The binder covered a patch on a DinB family protein from a Flavobacteriales bacterium, where exposed loops and parts of several helices mixed charged side chains with hydrophobic ones. It was a 68-residue minibinder that faced this surface with the first two of its three helices. All structures and binding outcomes here came from prediction, not measurement.

Target sequence: MKNKRANAMTGSLILSLQRHQQVFAGLFANVSRDQINWRSERGKWNMLEAVCHLLDEEREDFRARVKSILDDPTQPLPPIDPEGWVITRKYAEQDFDITVTGFLNERETSVAWLKSLKDPQWDNTYQHPKLGPMSARLFLTNWVAHDLLHIRQITRMHYQYLAANTDISLDYAGKW

Starting binder: NEEERAERREYLLRRLREIAERMKEQDLSPADRDFMQWMAKFALDMAQDDDDFDEAEDLIRRIENMLD

Here is the predicted structure of the unmutated complex.
């Protein structure tokens, strides 16, 4: 009973990652260069930096860590450097179209890989000395949550760009 | 106001970049590095997305203390 519900939820999470590919594709489609580089406030990411972050997190965080725990939960987690990558990988200088295409292709690869797994042991658990148990299921679940947080972030970038480029009050639509 | 918010965000982001450099320079255990990166990731999200600057700064200070 418990494993059947947990496995059904896992399938739903994988389908969510697949659905989010189309959501991101829509959010990044037909965006002008002015909007891509626009920042709502000094220091906040623009849309280019956001998609650079998504690409690196796909390859080197969520997919890598899920795979690592499924393969051998006794091994240290693959390293990440999300705050450092912004500088060392020069996010603000990357090509938007290449990065968007790269992210969407990596997501397609991620979904295909997840669907190919035969009887994956989602409860395989890395015992983090400081953070406690971290299962493959925890990382898959947080992968979906991470998507939703960035969909919100990118949607907010669109909303704020609209607001910055019109004299018409947006209050009729509601409050963010 | 917006200017105060932007200045605080820039300050926190600068500290996060400095933390990232320090973590590369020190001989940290894999577990300590991962724990600090986990906190830094949350602090980055808080400074980038919402104005949870107090919580972001608490995480940054915790990382800085571990590196000191």
């Amino acid at each position: 009973m418990k494993n059947k519900r947990a496995n059904a939820m896992t399938g739903s999470l994988i389908l969510s990652l697949q659905r989010h590919q189309q959501v991101f594709a829509g959010l990044f489609a037909n965006v002008s260069r002015d909007q891509i580089n626009w920042r709502s406030e000094r220091g906040k990411w623009n849309m280019l930096e956001a998609v650079c972050h998504l690409l690196d997190e796909e390859r080197e965080d969520f997919r890598a860590r899920v795979k690592s725990i499924l393969d051998d939960p006794t091994q240290p987690l693959p390293p990440i450097d999300p705050e450092g990558w912004v500088i060392t990988r020069k996010y603000a200088e990357q090509d938007f179209d290449i990065t968007v295409t790269g992210f969407l292709n990596e997501r397609e690869t991620s979904v295909a890989w997840l669907k190919s797994l035969k009887d994956p042991q989602w409860d395989n658990t890395y015992q983090h000395p400081k953070l406690g148990p971290m299962s493959a299921r925890l990382f898959l679940t947080n992968w979906v949550a991470h998507d939703l947080l960035h969909i919100r972030q990118i949607t907010r970038m669109h909303y704020q760009y609209l607001a910055a480029n019109t004299d018409i009050s947006l209050d009729y639509a509601g409050k963010w | 106001n917006e200017e105060e918010r932007a200045e605080r965000r820039e300050y926190l982001l600068r500290r996060l970049r400095e933390i990232a450099e320090r973590m590369k320079e020190q001989d940290l255990s894999p577990a300590d590095r991962d724990f600090m990166q986990w906190m830094a990731k949350f602090a980055l999200d808080m400074a980038q997305d919402d104005d949870d600057f107090d919580e972001a700064e608490d995480l940054i200070r915790r990382i800085e203390n571990m590196l000191d």

Each trial mutated the parent sequence, meaning the best design up to that point. Below, "position" always refers to the binder, while names such as R65 belong to the target.

Trial 1 changed A to H at position 6, R to E at 9, K to P at 24 and D to I at 34. The alanine had rested on R42, while the other three made salt bridges with E41, D81 and R65, respectively. This form was predicted to grip the target far less tightly. No reliable pose emerged. A charge reversal, a helix-breaking proline and a lost carboxylate were all plausible causes.

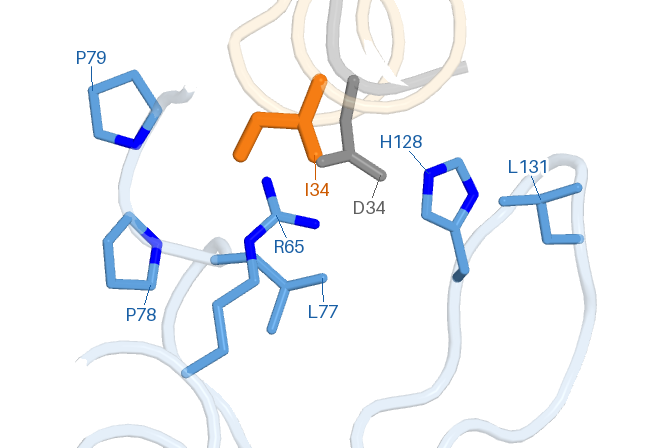
D to I at position 34, overlaid on the parent pose near R65 and H128, with the old side chain gray, the new one orange and the target blue. Here and below, any dashes link polar atoms that lie close in one sampled model; only those that persist from model to model count as bonds in the text.

Trial 2 made A to S at position 20, D to T at 34 and M to A at 46. The alanine had lain against E83, the aspartate had bonded to R65 and H128, and the methionine had no stable contact. The prediction marked this variant as strongly affinity-lowering. Its placement was again uncertain. Threonine could hydrogen-bond, but lacked a charge to answer R65.

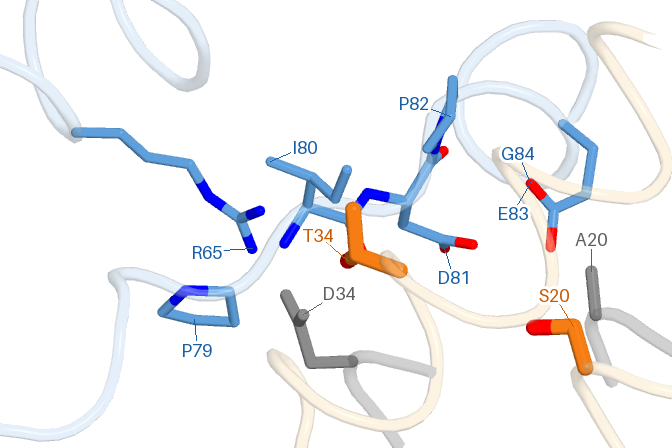
D to T at position 34 and A to S at 20, overlaid on the parent pose near R65 and E83.

Trial 3 combined E to D at position 7, Q to L at 37 and L to T at 44. The glutamate had grazed R42, the glutamine had hydrogen-bonded to D81 and the I80 backbone, and the leucine had packed against W45 and E83. In predicted binding, this was a step backward. The aspartate paired with R42, but position 37 lost its hydrogen bonds and the threonine fell short of W45, which probably outweighed that gain.

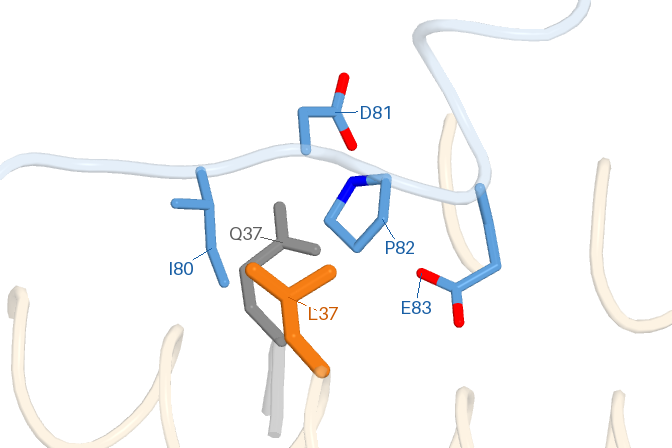
Q to L at position 37, beside I80 and D81.

Trial 4 changed L to E at position 16, R to A at 17, A to E at 20 and K to F at 41. Positions 16 and 20 had bordered E83, the arginine had lain on I87, and the lysine had bridged to E57 and D61. With these mutations present, the hold was expected to loosen. Phenylalanine met H53 and P82 but could make no salt bridge, and the I87 contact vanished. Both new glutamates sat near E83, suggesting repulsion.

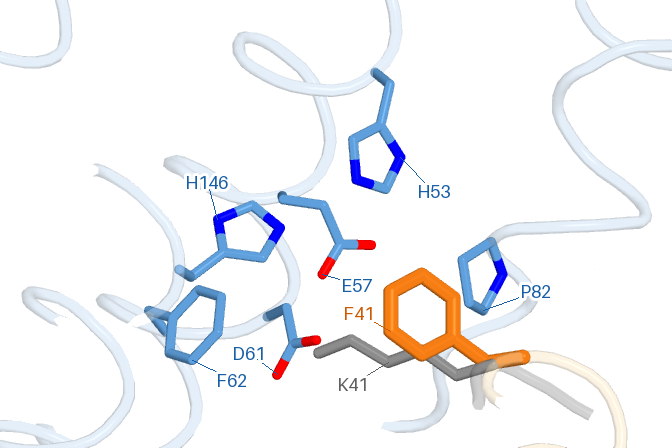
K to F at position 41, among H53, E57, D61 and P82.

Trial 5 made M to S at position 23, K to V at 41 and D to Y at 50. The methionine had brushed E83, the lysine had paired with E57 and D61, and the aspartate with R152. The computed effect on affinity was detrimental. Valine still touched P82 and tyrosine hydrogen-bonded to R152, but neutral contacts apparently substituted poorly for charge pairs.

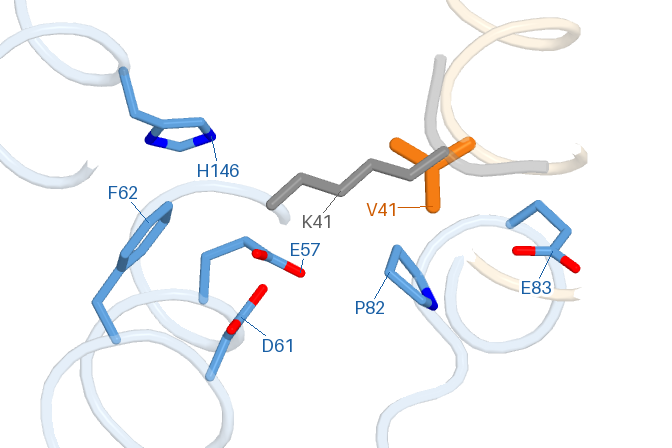
K to V at position 41, near E57, D61 and P82.

Trial 6 changed E to S at position 10, D to E at 34 and L to I at 44, whose old residues had engaged R42, R65 and W45, respectively. The set amounted to a large downgrade in predicted binding. No trustworthy pose resulted. Since glutamate kept the charge, length may also have mattered at position 34, though the other mutations could have been responsible.

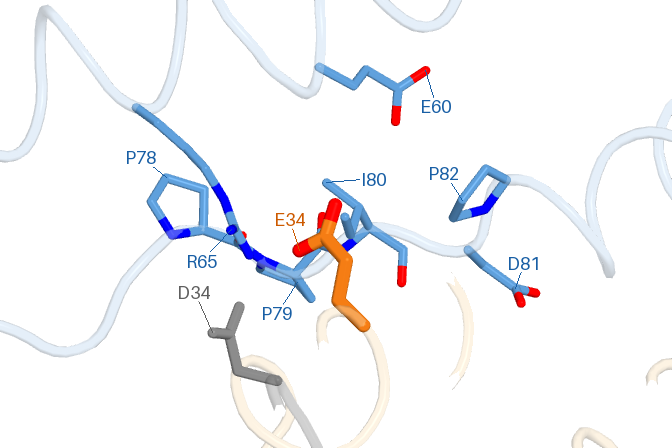
D to E at position 34, overlaid on the parent pose near E60 and R65.

Trial 7 combined R to I at position 9, D to E at 32, A to L at 40 and K to V at 41. The alanine had just reached E83, while the others had paired with E41, K130, and E57 and D61, respectively. This form was modelled as gripping far less tightly. It could not be placed reliably, perhaps because both helices lost a positive charge facing target acids.

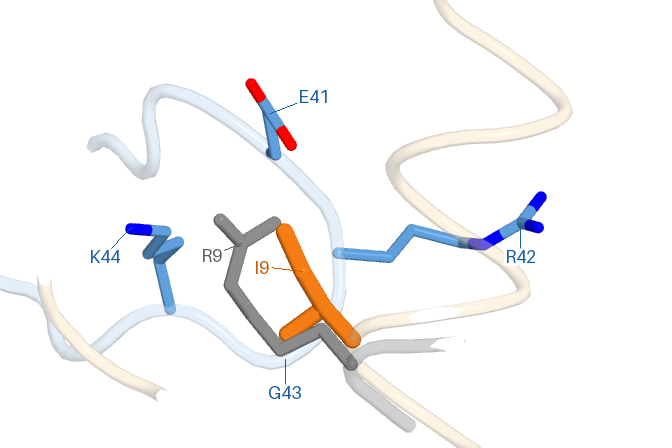
R to I at position 9, beside the loop from E41 to K44.

Trial 8 made E to D at position 7, K to Y at 24, F to W at 35 and Q to M at 37. The glutamate had skimmed R42, the lysine and glutamine had bonded to D81, and the phenylalanine had covered K130 and L131. The variant was classed as affinity-lowering in prediction. Aspartate paired with R42 and tryptophan added H128, but the polar bonds to D81 disappeared, as did position 37's contact with I80. Those losses may have dominated.

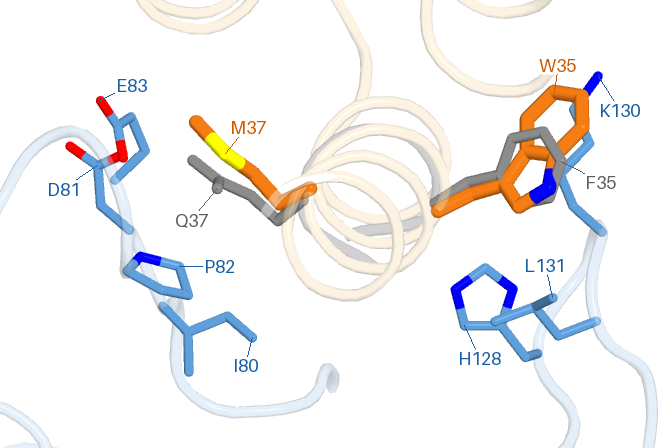
F to W at position 35 and Q to M at 37, near D81, H128, K130 and L131.

Trial 9 changed R to H at position 17, A to D at 31, F to Y at 35 and M to T at 66. The first three had touched I87, P129, and K130 and L131, respectively, and the methionine had grazed K130. In predicted binding, this improved on the parent sequence and so replaced it. Histidine and tyrosine kept the old contacts, while threonine made none. The aspartate hydrogen-bonded to Y126 and, through its backbone, to H128, making it the likeliest contributor, though it was not tested alone.

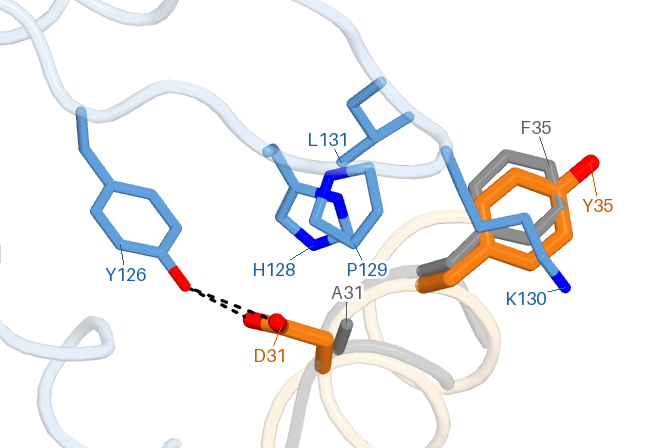
A to D at position 31 and F to Y at 35, against Y126 and the loop from H128 to L131.

Trial 10 combined A to Y at position 20, D to N at 32, L to E at 44 and Q to E at 48. The alanine had sat near D81 and E83, the aspartate had paired with K130, and the other two had lain against W45. Given these mutations, the hold was expected to loosen greatly. The pose was unresolved. An acid between W45 and E83 would plausibly have traded hydrophobic packing for repulsion.

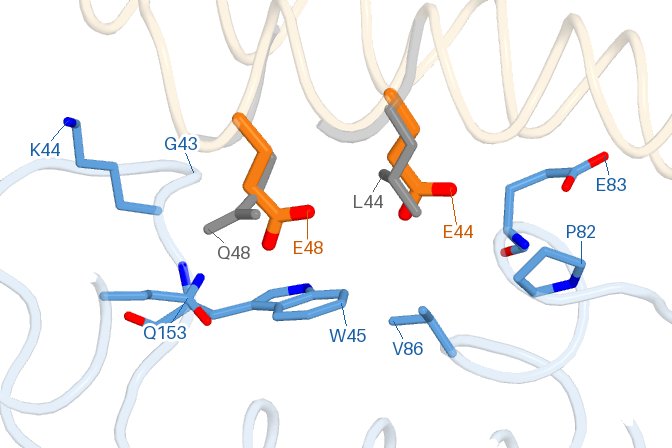
L to E at position 44 and Q to E at 48, overlaid on the parent pose near W45 and E83.

Trial 11 made E to S at position 3, E to D at 10, K to R at 24 and P to D at 30. Both glutamates had paired with R42, the lysine with D81, and the proline had touched P76. The modelled effect on affinity was detrimental. Only position 3 lost its partner, so weaker pairing with R42 was one possible cause, though subtler changes in fit could also have counted.

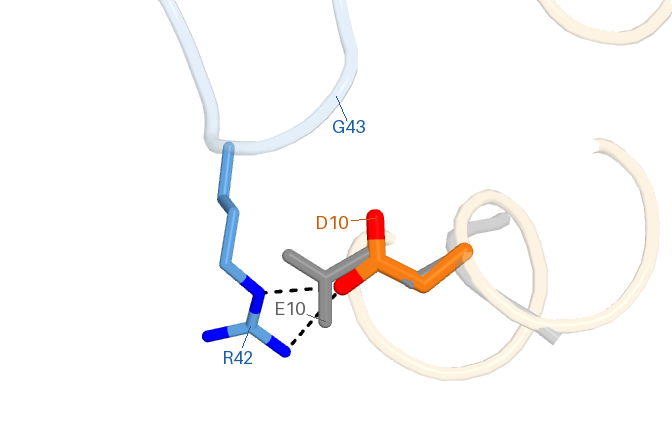
E to D at position 10, beside R42 and G43.

Trial 12 changed D to Q at position 32, L to K at 44 and Q to E at 48. The aspartate had paired with K130, the leucine had packed against W45, and the glutamine had bonded to its backbone. These were best read as a major downgrade to predicted binding. Lysine gained a salt bridge with E83, but positions 44 and 48 both left W45, and position 32 left K130. The new charge pair seemed poor compensation.

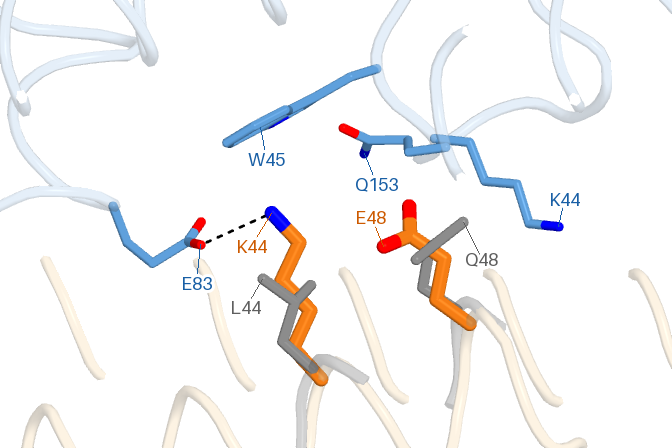
L to K at position 44 and Q to E at 48, near K44, W45 and E83, with the old binder overlaid on the new pose.

Trial 13 combined E to D at position 7, H to Y at 17 and Q to E at 37. These had grazed R42, rested on I87, and contacted I80 and D81, respectively. This form was predicted to grip more tightly, and it became the parent sequence. Aspartate paired with R42, as it had in trials 3 and 8, and tyrosine spread across V86 and I87, a hydrophobic surface suited to a larger ring. Glutamate kept I80 but sat near the acidic D81 and E83, so it may merely have been tolerated.

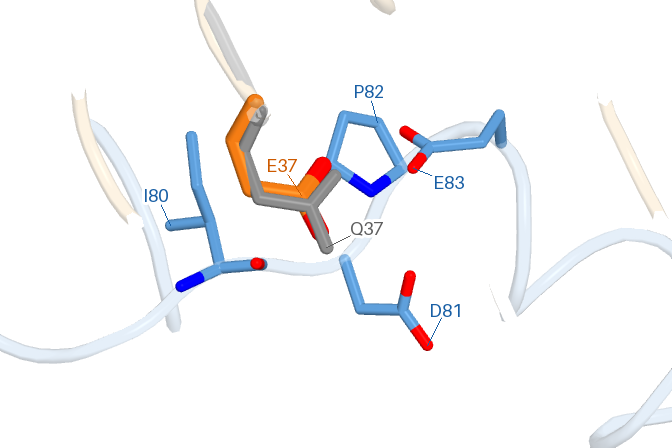
Q to E at position 37, near I80, D81 and E83.

Trial 14 made Y to H at position 17, A to S at 20 and D to A at 58. The tyrosine had covered V86 and I87, the alanine had met E83, and the aspartate, in the third helix, had no lasting contact. Prediction labelled the variant strongly affinity-lowering. The binder shifted, histidine lost the hydrophobic surface, and serine only brushed E83. Histidine had reached I87 in trial 9, so that reversion alone seemed an incomplete explanation.

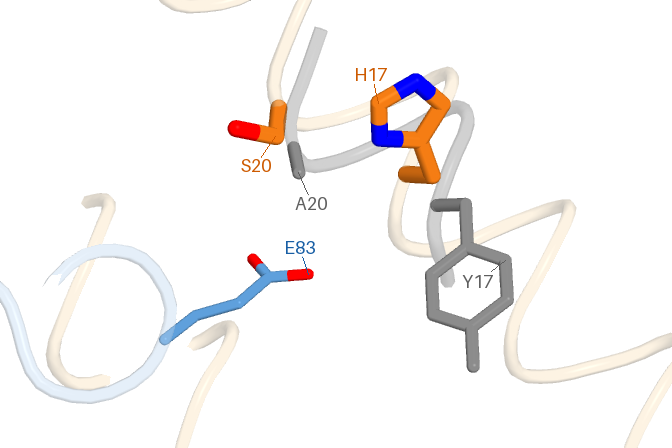
Y to H at position 17 and A to S at 20, near E83, with the old binder overlaid on the new pose.

Trial 15 changed R to N at position 5, D to R at 31 and Y to W at 35. The old residues had paired with E41, hydrogen-bonded to Y126, and covered K130 and L131, respectively. In computed binding, this was a long step backward. The first two bonds disappeared, and R65 paired with position 37 in place of 34. Larger side chains may have disturbed the fit along the second helix.

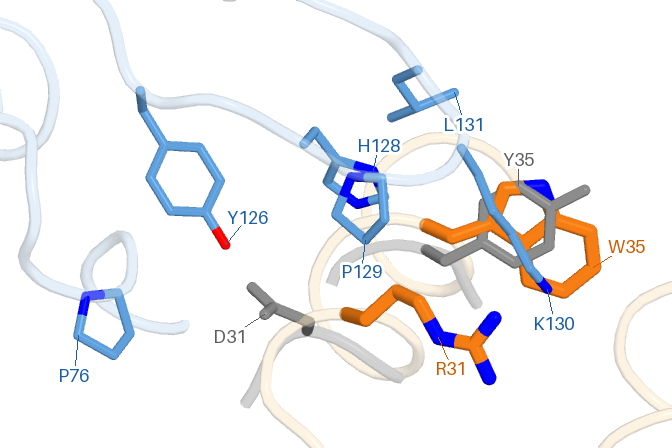
D to R at position 31 and Y to W at 35, near Y126, P129 and L131.

Trial 16 combined D to Q at position 7, D to Q at 31 and D to S at 51. These aspartates had paired with R42, bonded to Y126 and grazed K44, respectively. With all three replaced, the hold was expected to loosen sharply. No dependable pose was found. Together with trial 15, this suggested that position 31 preferred a short acid.

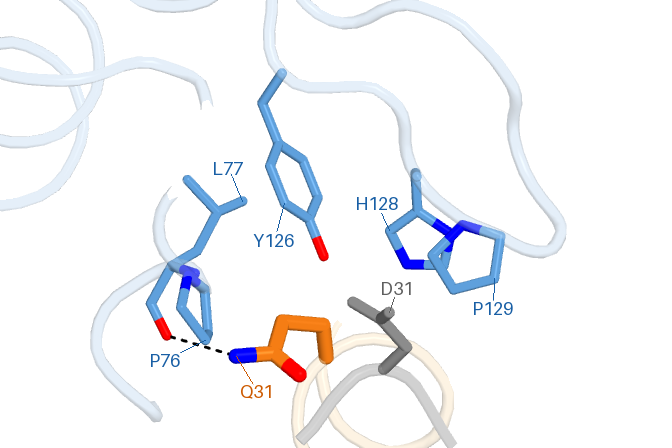
D to Q at position 31, near Y126, H128 and P129.

Trial 17 made E to K at position 2, W to Y at 38 and E to L at 55. The first glutamate had sat near the like-charged E41, the tryptophan had lain on L131, and the second glutamate had no regular partner. The predicted effect on affinity was beneficial, and the mutations were kept. Lysine packed against E41, probably relieving repulsion, tyrosine retained L131, and leucine stayed clear of the target. The unchanged aspartate at position 49 also gained a salt bridge with R156, so credit could not be assigned to one mutation.

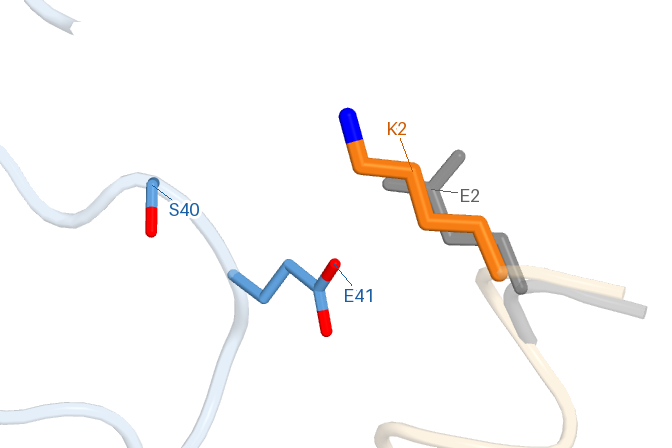
E to K at position 2, beside S40 and E41.

That variant was the best overall. It carried the surviving mutations from trials 9, 13 and 17, and had a confidently modelled interface and far better predicted binding than the start.

Final binder: NKEERADRREYLLRRLYEIAERMKEQDLSPDDRDYMEYMAKFALDMAQDDDDFDLAEDLIRRIENTLD

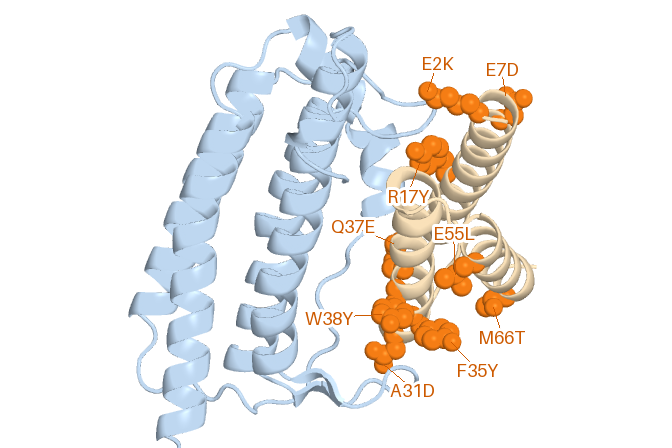
The final complex, with the target pale blue, the binder pale orange and the side chains that differ from the start shown as orange spheres.

Because mutations always came in groups, the preferences at single positions remained inferences. On the first helix, the predictions favored basic residues at positions 2, 5 and 9 facing E41, and acids at 3, 7 and 10 facing R42. They also favored a small alanine at 20 beside E83, and tyrosine at 17 over V86 and I87.

On the second helix, they favored aspartate at 31 for Y126 and at 34 for R65 and H128, with tyrosines at 35 and 38 over L131. Lysine at 41 answered D61, leucine at 44 and glutamine at 48 covered W45, and aspartates at 49 and 50 met R156 and R152. The changes to avoid, on these predictions, were replacing the aspartates at 31, 32 or 34, even with close relatives, removing the charge at 41, adding acids at 16 or 20, and giving up the packing against W45.